Target, a DUF4288 domain-containing protein from Flavobacterium: MEYTIVNRQINISDKKYWILSGELNNYTIKQLNQTISDMEDVFNGKYPSSSFYGEVVFCVEYDKSKAKIEYYSEYVSEEPTLDIYNMLKDFRDKLIKYESEQNI
Starting antibody Fv, heavy chain (HC) and light chain (LC): VH: QVQLVQSGAEVKKPGSSVKVSCKASGGNFRLSVISWVRQAPGQGLEWMGGILVFFDLTNYAQKFQGRVTITADESTSTAYMELSSLRSEDTAVYYCARLRRYGAHSLLLAVWGQGTMVTVSS VL: QSVLTQPPSVSGAPGQRVTISCTGGNSNILGRNYVHWYQQLPGAAPKLLIYGNSKRASGVPDRFSGSQSGTSASLAITGLQADDEADYYCQSYEYSLRTFFFGGGTQLTVL

Co-folded model of the target and the binder:
């Protein structure tokens, strides 16, 4: 999954994921931290699976290995959970850096 | 802030079709789901279907499958619901609404249009 | 008959408390899913009132509250006012059916 993070916005290159990236841009650092923590709990075996979702359209349901992406309850695609996790960490870390540079 | 404004009341003959429009302002129309709900006089709410605008992805209630067509036009920020083979039982107020998610598998209708009365009479 | 069952009517005097129930019968739909509530004033479109069982929509006063227990949900209204006279609907979404379910509605009369 190819993406860029510029000026507090994540853009996923593949058009099928543009709603996912569009709604992720509304996430706060607090929401990203909670989502990342929930994913770590699944990797560590505290829960067999979990999910995160946007305000309107997207839902991602995942276990240790695979993340299922849905829009409006319709299957879109499946990605490695680790790839989603690494993308969210990268986005969170860049937002923290951006806010520290803007003294926010 | 999302607002939904619907087309005006219509009177139709049995066997014909009606097409109701729903113009959105505010928010991101492209990333929205516009749902349609009807209400016969003195009756409850009945979900008909919805469209995810960006992908033209439709989902229809089983009762209306084959008679309802939901479309959207991004250039005008307008969704449409067309109901064919009209019968007197289709006399109702037709609402559009913007969907919101609360929870992984929970959907709700956050913003509603004002409604469009459709009367089917011979 | 709808999957979600509500009493057809309830009434109360100004200043009193009323409750409106919403049950899924034997389906356990409300034990597995959030319930949302809508208010429909006479001649108006429905308006989101309560979502996620108990969260108030923007601008909804705290005398409106929602709860969920077992296979049922409840909307409570305290300090009844004449302007509360409306129809109230519960709603849930069944993911496996990709379908919205509305209760049959409850007409609230303020005497």
């Amino acid at each position: 999954m190819e993406y860029t993070i510029v000026n507090r916005q994540i853009n996923i290159s593949d058009k099928k994921y543009w709603i996912l990236s569009g709604e992720l841009n509304n996430y706060t650092i607090k929401q990203l931290n909670q989502t990342i923590s929930d994913m770590e709990d699944v990797f560590n075996g505290k829960y067999p699976s979990s999910s995160f979702y946007g305000e309107v359209v997207f839902c991602v349901e995942y276990d240790k290995s695979k993340a299922k992406i849905e829009y409006y309850s319709e299957y879109v695609s499946e990605e490695p959970t680790l790839d989603i996790y690494n993308m969210l960490k990268d986005f969170r870390d860049k937002l923290i850096k951006y806010e520290s540079e803007q003294n926010i | 802030q999302v607002q939904l404004v619907q087309s005006g009341a219509e009177v139709k003959k049995p066997g014909s079709s009606v097409k109701v429009s729903c113009k959105a302002s505010g928010g991101n129309f492209r990333l929205s789901v516009i749902s349609w709900v009807r209400q016969a006089p003195g009756q409850g709410l009945e979900w008909m279907g919805g469209i995810l605008v960006f992908f033209d992805l439709t989902n229809y209630a089983q009762k209306f499958q084959g008679r309802v067509t939901i479309t959207a036009d991004e250039s005008t920020s307008t969704a449409y619901m067309e109901l064919s083979s009209l019968r007197s039982e289709d006399t109702a107020v037709y609402y559009c609404a913007r969907l919101r998610r609360y929870g992984a598998h929970s959907l709700l209708l956050a913003v509603w249009g004002q409604g469009t009365m459709v009367t089917v009479s011979s | 008959q709808s999957v979600l069952t509500q009493p057809p009517s309830v009434s109360g005097a100004p200043g009193q408390r009323v409750t409106i129930s919403c049950t899924g019968g034997n389906s356990n739909i409300l034990g597995r899913n959030y319930v949302h509530w809508y208010q429909q004033l006479p001649g108006a479109a429905p308006k989101l009132l309560i979502y996620g069982n108990s969260k108030r929509a923007s601008g909804v006063p705290d005398r409106f509250s929602g709860s969920q227990s077992g296979t049922s949900a409840s909307l409570a209204i305290t300090g009844l006012q004449a302007d509360d006279e409306a129809d109230y609907y519960c709603q849930s979404y069944e993911y496996s059916l990709r379908t919205f379910f509305f209760g049959g509605g409850t007409q609230l009369t303020v005497l």

Residues are numbered sequentially along each chain. The structures are computed models, and every gain, loss or absence of change described here was likewise calculated, never measured.

The site on the target combined a helix carrying Trp18, Ile19, Gly22 and Glu23, a loop with Val56 and Val57, and a stretch from Glu70 to Glu74 that mixed acidic and aromatic residues. In the starting model, HC Leu31, Phe54 and Phe55 covered the helix, while HC Val33, Leu52, Leu99 and Leu107 gathered around target Tyr72. HC Arg101 reached the loop, and LC Tyr93, Tyr95 and Arg98 faced the target's Glu70, Ser73 and Glu74.

## Candidate 1: HC L31F, HC L99P

The first candidate changed two nonpolar contacts. HC Leu31, in CDR-H1, packed on target Ile19, and HC Leu99, in CDR-H3, packed on target Tyr72. The pair was predicted to weaken binding greatly, so the starting design remained the current lead. The model could not place the complex reliably, leaving no new contacts to read. Proline's rigid backbone may have disturbed the CDR-H3 loop, though the bulkier Phe31 could also have contributed.

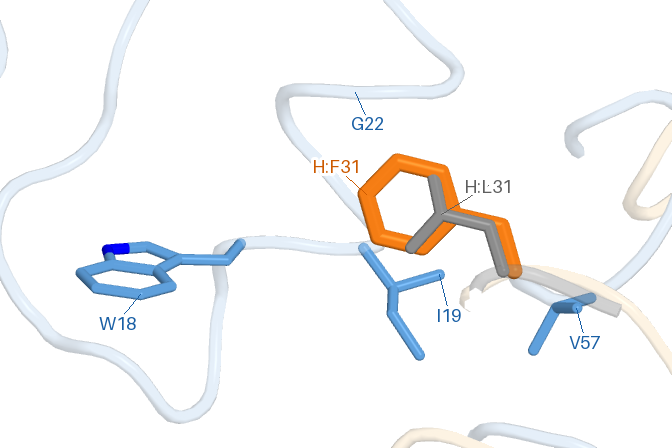
HC L31F laid onto the earlier design's pose, with the old side chain gray, the new one orange and target residues Trp18, Ile19, Gly22 and Val57 blue. Here and below, any dashes link polar atoms that lie close in one sampled model; a bond that most other predictions lack is treated as absent in the text.

## Candidate 2: LC Y93R, LC Y95N

Both mutations fell in CDR-L3. LC Tyr93 hydrogen-bonded to target Ser73; LC Tyr95 hydrogen-bonded to Glu70 and packed on Glu70 and Ser73. By the model, this candidate was less likely to bind than the current lead, which stayed in place. Arg93 kept the Ser73 hydrogen bond, but Asn95 held no steady contact. Asn is smaller than Tyr, which probably cost the contact with Glu70. Contacts from HC Gly103, HC His105 and LC Arg98 were also lost.

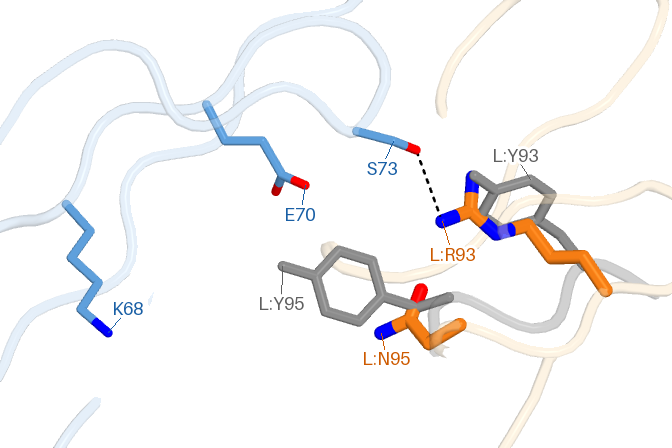
LC Y95N and LC Y93R beside target residues Lys68, Glu70 and Ser73.

## Candidate 3: HC V33M, HC H105R

HC Val33, in CDR-H1, packed on target Tyr72. HC His105, in CDR-H3, packed on and hydrogen-bonded to Glu61. With both replaced, predicted binding fell sharply, and the lead was unchanged. No trustworthy placement emerged, so the contacts cannot explain the loss. Arg105 should suit acidic Glu61 by charge, so the larger Met33 is one possible culprit, but the two were not separated.

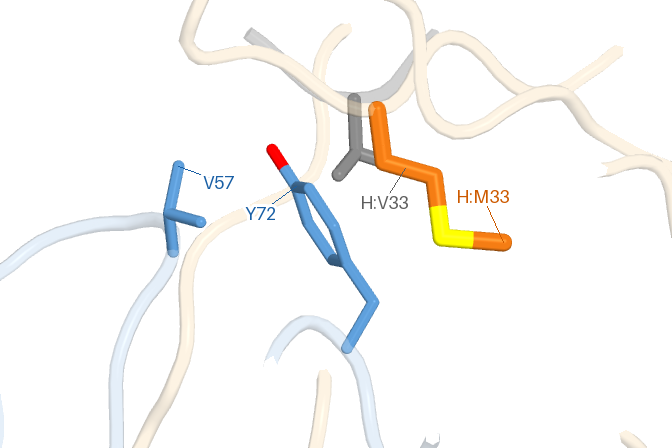
HC V33M near target residues Val57 and Tyr72.

## Candidate 4: HC L57D, LC Y95F

HC Leu57, in CDR-H2, packed on target Glu74, while LC Tyr95 had its hydrogen bond and packing at Glu70. The model expected weaker binding from this combination, and the current lead was kept. Asp57 sat close to Glu74, two negative charges together, and Phe95 made only marginal contact with Glu70. Charge repulsion and the missing Tyr hydroxyl are both plausible reasons.

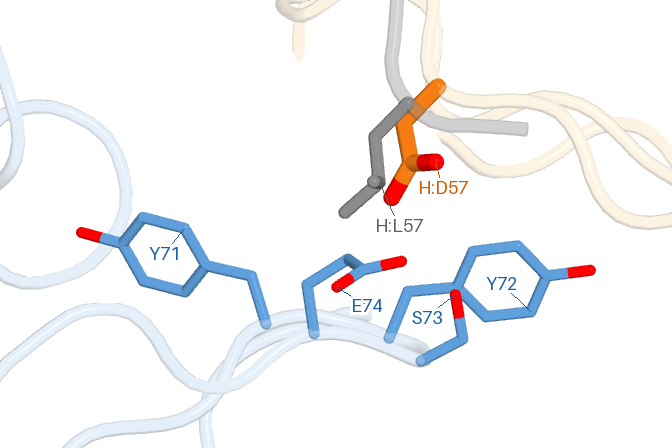
HC L57D near target residues Tyr71, Tyr72, Ser73 and Glu74.

## Candidate 5: HC V53T, HC F54Y

These neighbors sit in CDR-H2. HC Val53 had no steady target contact; HC Phe54 packed on Trp18 and Ile19 of the helix. Together the mutations were predicted to strengthen binding, and Thr53 and Tyr54 were carried into a new lead. Tyr54 kept the same packing, and HC Leu31 additionally reached Glu23. Tyr preserves the aromatic ring while adding a polar group, which may suit this partly exposed edge, but Thr53's share is unknown.

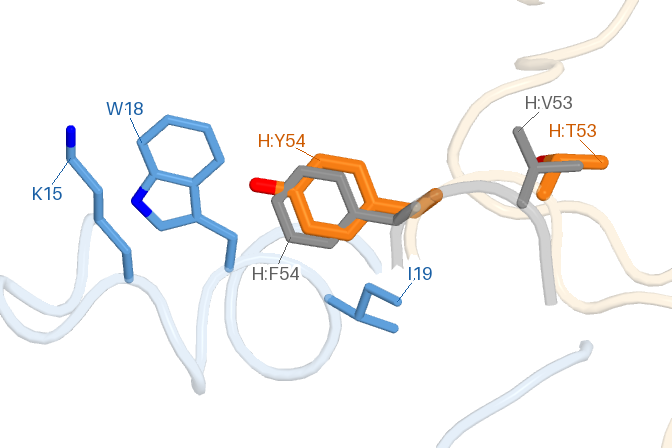
HC F54Y and HC V53T near target residues Lys15, Trp18 and Ile19.

## Candidate 6: HC V33K, HC G103L

HC Val33 still packed on target Tyr72, and the backbone of HC Gly103, in CDR-H3, hydrogen-bonded to Tyr53. Replacing both made the design much less likely to bind, by the model, and the lead held. The complex could not be placed with confidence. A charged Lys is a poor match for a nonpolar contact, though Leu103 might equally have upset the loop.

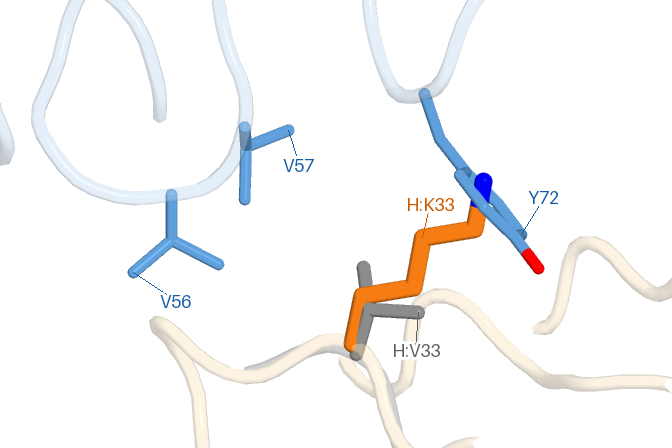
HC V33K laid onto the earlier design's pose, near target residues Val56, Val57 and Tyr72.

## Candidate 7: HC R30Y, HC V33I, HC I51F

HC Arg30 packed on target Trp18, HC Val33 packed on Tyr72, and HC Ile51 only grazed Tyr72. This trio was predicted to weaken binding by a wide margin; the lead did not change. Tyr30 still packed on Trp18, and Ile33 actually spread over Val56, Val57 and Tyr72. Phe51 had no steady contact, and HC Leu52 lost Ile19. The contacts do not account for so large a drop; added bulk at positions 33 and 51 may have strained the fit.

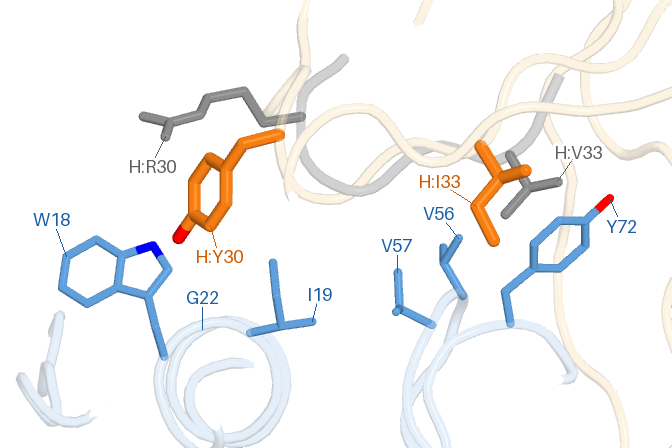
HC V33I and HC R30Y near target residues Trp18, Ile19, Gly22, Val56, Val57 and Tyr72.

## Candidate 8: HC L31I, HC T53V, HC Y54F

Here positions 53 and 54 returned to their starting residues while HC Leu31, then packing on Ile19, Gly22 and Glu23, became Ile. Thr53 had no steady contact, and Tyr54 packed on Trp18 and Ile19. Predicted binding was weaker, so the current lead survived. Phe54 kept its packing, but Ile31 held only Ile19. The differently branched Ile probably covers the helix less well, although losing Tyr54's polar group may matter too.

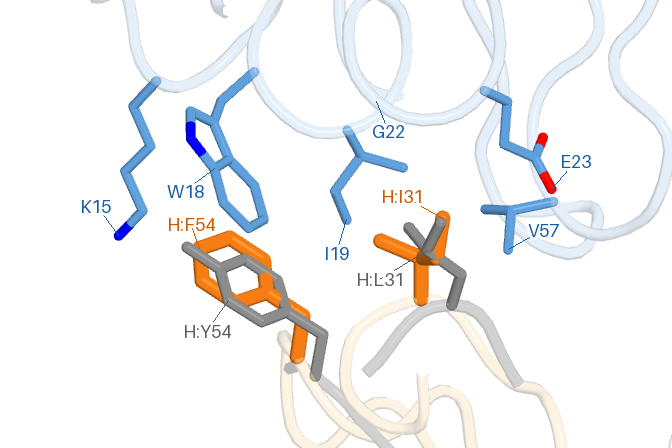
HC L31I and HC Y54F near target residues Lys15, Trp18, Ile19, Gly22, Glu23 and Val57.

## Candidate 9: HC L31I, LC I29L

HC Leu31 was again changed from its place on Ile19, Gly22 and Glu23, this time alongside LC Ile29 in CDR-L1, which had no steady target contact. The model rated this candidate far less likely to bind, and the lead stood. Ile31 again kept only Ile19, and Leu29 remained without contact. The reduced helix coverage is the visible change, so the shape of Ile31 is the likelier cause.

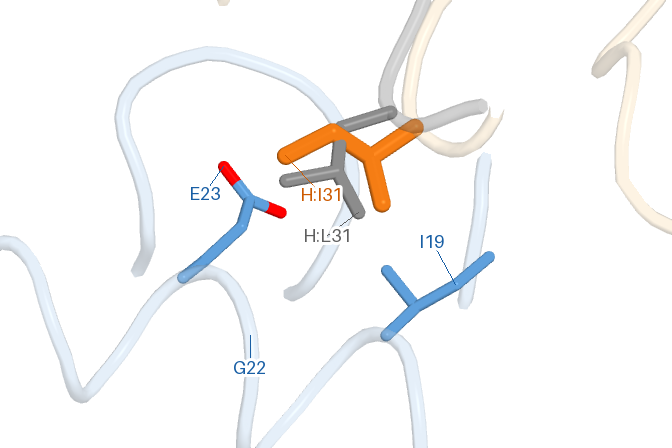
HC L31I near target residues Ile19, Gly22 and Glu23.

## Candidate 10: HC L31I, HC Y54F, LC Y95R

This candidate combined the two helix-facing mutations with a new residue at LC Tyr95, which hydrogen-bonded to Glu70 and packed on Glu70 and Ser73. It was predicted to bind less well than the current lead, which was retained. Arg95 formed salt bridges with Glu61 and Glu70, while Ile31 lost Gly22 and HC Gly103 lost its backbone hydrogen bond to Tyr53. The added charge pairing evidently did not offset the other changes in the model.

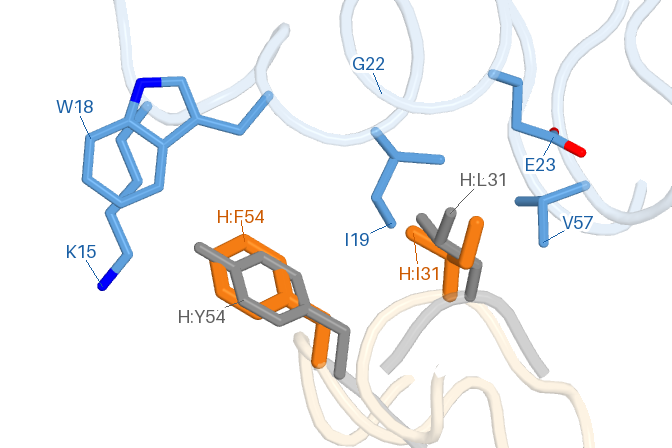
HC L31I and HC Y54F near target residues Lys15, Trp18, Ile19, Gly22, Glu23 and Val57.

## Candidate 11: HC S32G, HC R100Y, LC Y95M

HC Ser32 and HC Arg100 made only faint contact with Val56 and Glu55 respectively, whereas LC Tyr95 engaged Glu70 and Ser73. The combined mutations sharply reduced predicted binding, leaving the lead as it was. Met95 packed on Ser73 but lost Glu70, and the HC Gly103 hydrogen bond disappeared. Nonpolar Met offers little to an acidic residue, a likely part of the loss.

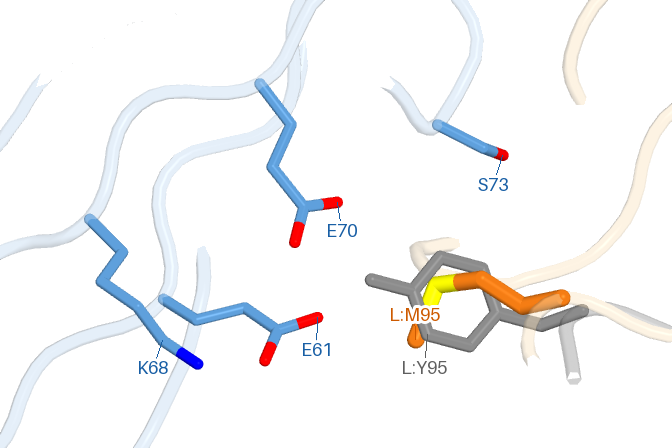
LC Y95M near target residues Glu61, Lys68, Glu70 and Ser73.

## Candidate 12: HC R98F, HC R101Y

Both positions lie in CDR-H3. HC Arg98 hardly met Val56, but HC Arg101 packed on Tyr53 and Val56, paired backbone to backbone with Glu55, and used its side chain to hydrogen-bond to the backbone of Val57 and Phe58. Binding was predicted to be far weaker, and the lead remained. No dependable pose was available. Tyr lacks Arg's charge and long polar side chain, so it may not replace those hydrogen bonds.

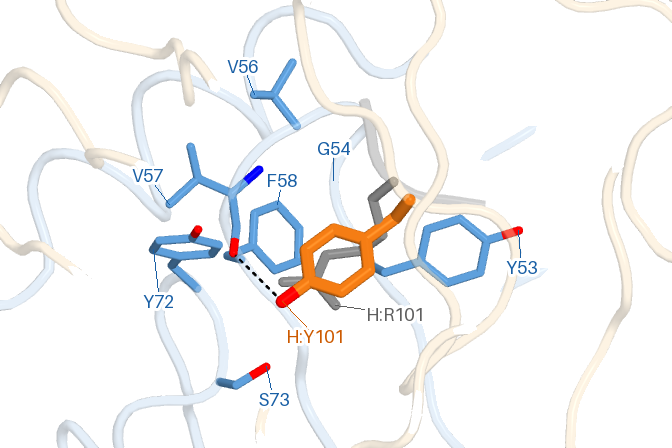
HC R101Y near target residues Tyr53, Gly54, Val56, Val57, Phe58, Tyr72 and Ser73.

## Candidate 13: HC L52A, LC Y93H

HC Leu52, in CDR-H2, packed on target Ile19, Val57 and Tyr72, and LC Tyr93 hydrogen-bonded to Ser73. The double mutant was much less likely to bind, by the model, so nothing was carried forward. Ala52 kept only Tyr72, and His93 had no steady contact. HC Leu99 also lost Tyr72. Ala is probably too small to fill the space Leu occupied.

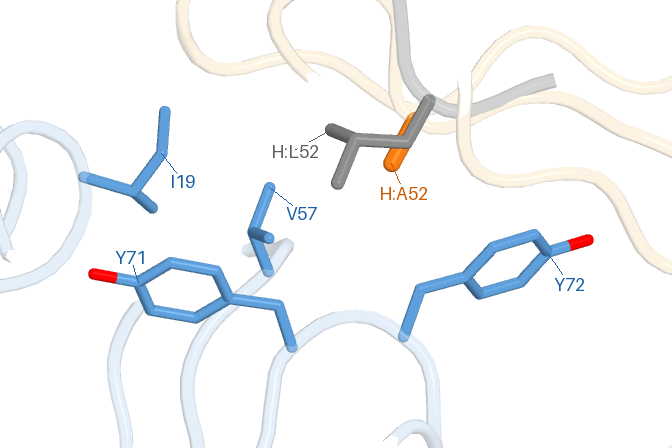
HC L52A near target residues Ile19, Val57, Tyr71 and Tyr72.

## Candidate 14: HC L99P, LC Y93F

HC Leu99 packed on target Tyr72, while LC Tyr93 held its hydrogen bond to Ser73. Changing both was predicted to weaken binding severely, and the lead persisted. The modelled placement was too uncertain to interpret. Phe93 lacks the hydroxyl needed for a side-chain hydrogen bond, and Pro99 may have constrained the loop.

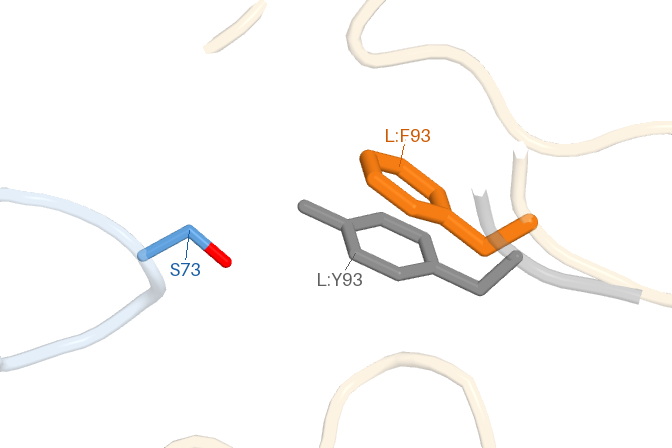
LC Y93F laid onto the earlier design's pose, near target residue Ser73.

## Candidate 15: HC R30G, LC I29L, LC Y95R

HC Arg30 packed on Trp18, LC Ile29 had no steady contact, and LC Tyr95 met Glu70 and Ser73. This set was predicted to strengthen binding, and Gly30, Leu29 and Arg95 joined the new lead. Arg95 made a salt bridge with Glu70; Gly30 only brushed the helix. HC Leu52 gained Tyr71 and HC Phe55 gained Lys16, though HC Gly103 lost its hydrogen bond. Opposite charges at Glu70 offer a sensible reason, but not proof of which mutation helped.

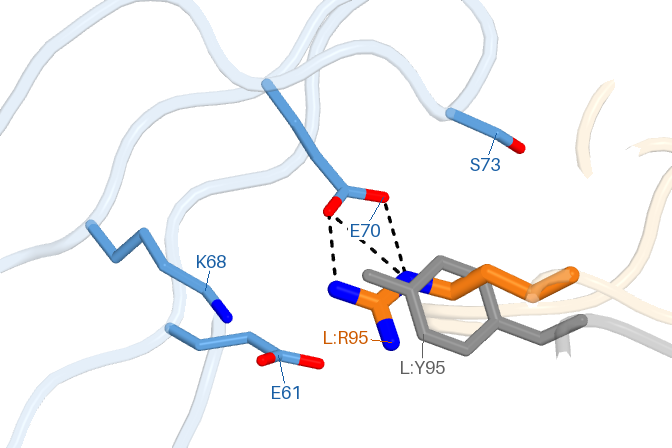
LC Y95R near target residues Glu61, Lys68, Glu70 and Ser73.

## Candidate 16: HC G50L, HC L57V, LC R95L

HC Gly50 just grazed Tyr72, HC Leu57 packed on Glu74, and LC Arg95 held the salt bridge with Glu70. The model predicted a large loss of binding, so the lead was preserved. Leu50 packed on Tyr72 and Val57 on Glu74, but Leu95 scarcely met Ser73, and HC Val33 lost Tyr72. Leu95 cannot answer Glu70's charge, while bulk at position 50 may have displaced its neighbors.

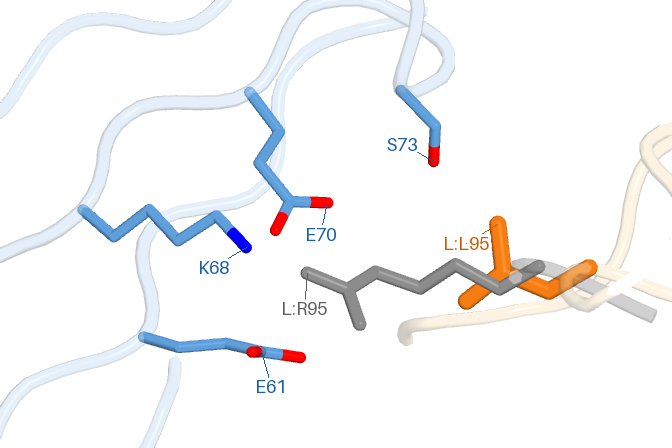
LC R95L near target residues Glu61, Lys68, Glu70 and Ser73.

## Candidate 17: HC D56G, HC L57T

In CDR-H2, HC Asp56 had no steady target contact and HC Leu57 packed on Glu74. The pair was more likely to bind, by the model, and Gly56 and Thr57 entered the lead. Neither new residue made a steady contact, and LC Arg98 shifted its hydrogen bond from the backbone of Ser73 to that of Tyr72. Removing negative Asp56 near acidic Glu74 may have helped, but the contacts alone do not settle it.

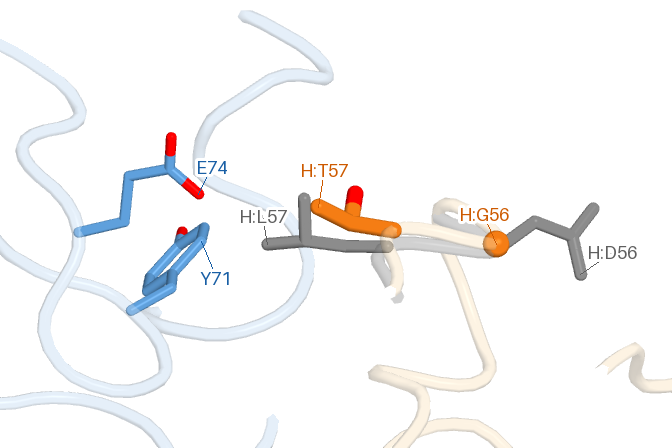
HC L57T and HC D56G near target residues Tyr71 and Glu74.

## Candidate 18: HC L99K, LC Y93Q

HC Leu99 packed on Tyr72, and LC Tyr93 packed on and hydrogen-bonded to Ser73. Predicted binding dropped heavily with both replaced, and the lead was untouched. No reliable pose was obtained. Charged Lys99 is a doubtful substitute for a nonpolar contact, though Gln93 may share the blame.

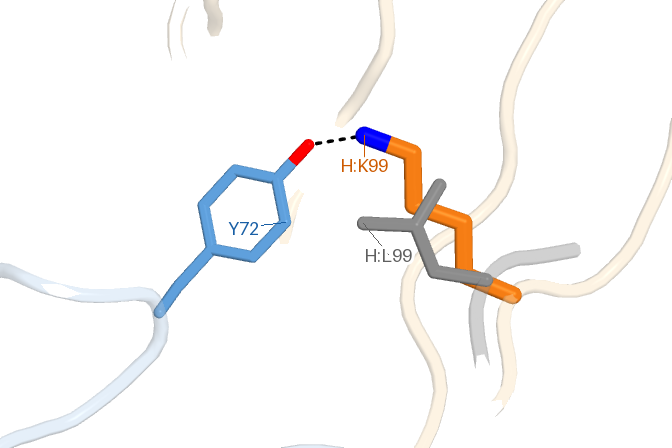
HC L99K near target residue Tyr72.

## The resulting design

The lead from candidate 17 was the overall best, and was predicted to bind far better than the starting design. It carried HC R30G, V53T, F54Y, D56G and L57T with LC I29L and Y95R.

Final antibody Fv: VH: QVQLVQSGAEVKKPGSSVKVSCKASGGNFGLSVISWVRQAPGQGLEWMGGILTYFGTTNYAQKFQGRVTITADESTSTAYMELSSLRSEDTAVYYCARLRRYGAHSLLLAVWGQGTMVTVSS VL: QSVLTQPPSVSGAPGQRVTISCTGGNSNLLGRNYVHWYQQLPGAAPKLLIYGNSKRASGVPDRFSGSQSGTSASLAITGLQADDEADYYCQSYERSLRTFFFGGGTQLTVL

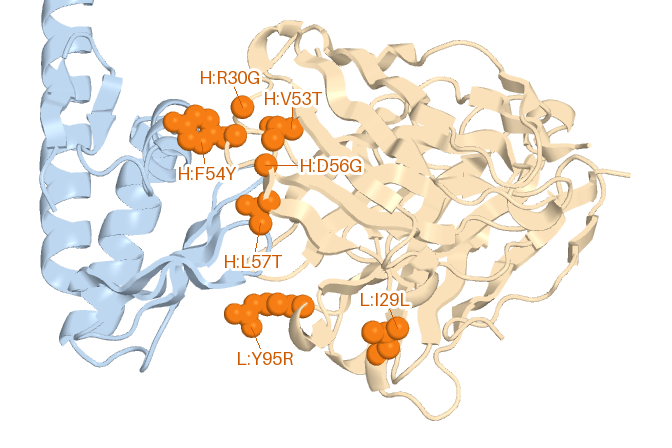
The whole final complex, with the target pale blue, the binder pale orange and the side chains that differ from the start shown as orange spheres.

## What this target wants from a binder

The predictions favored a nonpolar and aromatic surface against the helix: HC Leu31, Tyr54 and Phe55 over Trp18 and Ile19. Every set that replaced Leu31 with Phe or Ile lost ground. Around Tyr72, they favored keeping HC Val33, Leu52 and Leu99; larger or charged residues at 33, Ala at 52, and Pro or Lys at 99 all appeared in losing sets. HC Arg101 had the richest contacts with the Val56 loop, and its one replacement, made alongside another, fared badly.

Facing Glu70, LC position 95 appeared to want a side chain that could pair with acid. Asn, Phe, Met and Leu all came with losses. Arg came with one loss, beside changes at the helix, and one gain. LC Tyr93 was best left alone, since Arg, His, Phe and Gln all sat in weaker candidates, even though Arg kept the Ser73 hydrogen bond. Near Glu74, negative charge at HC position 57 looked unwise, while Thr57 with Gly56 was favored.

No mutation was ever tested alone, so each of these preferences is a lead to check singly, not a settled rule.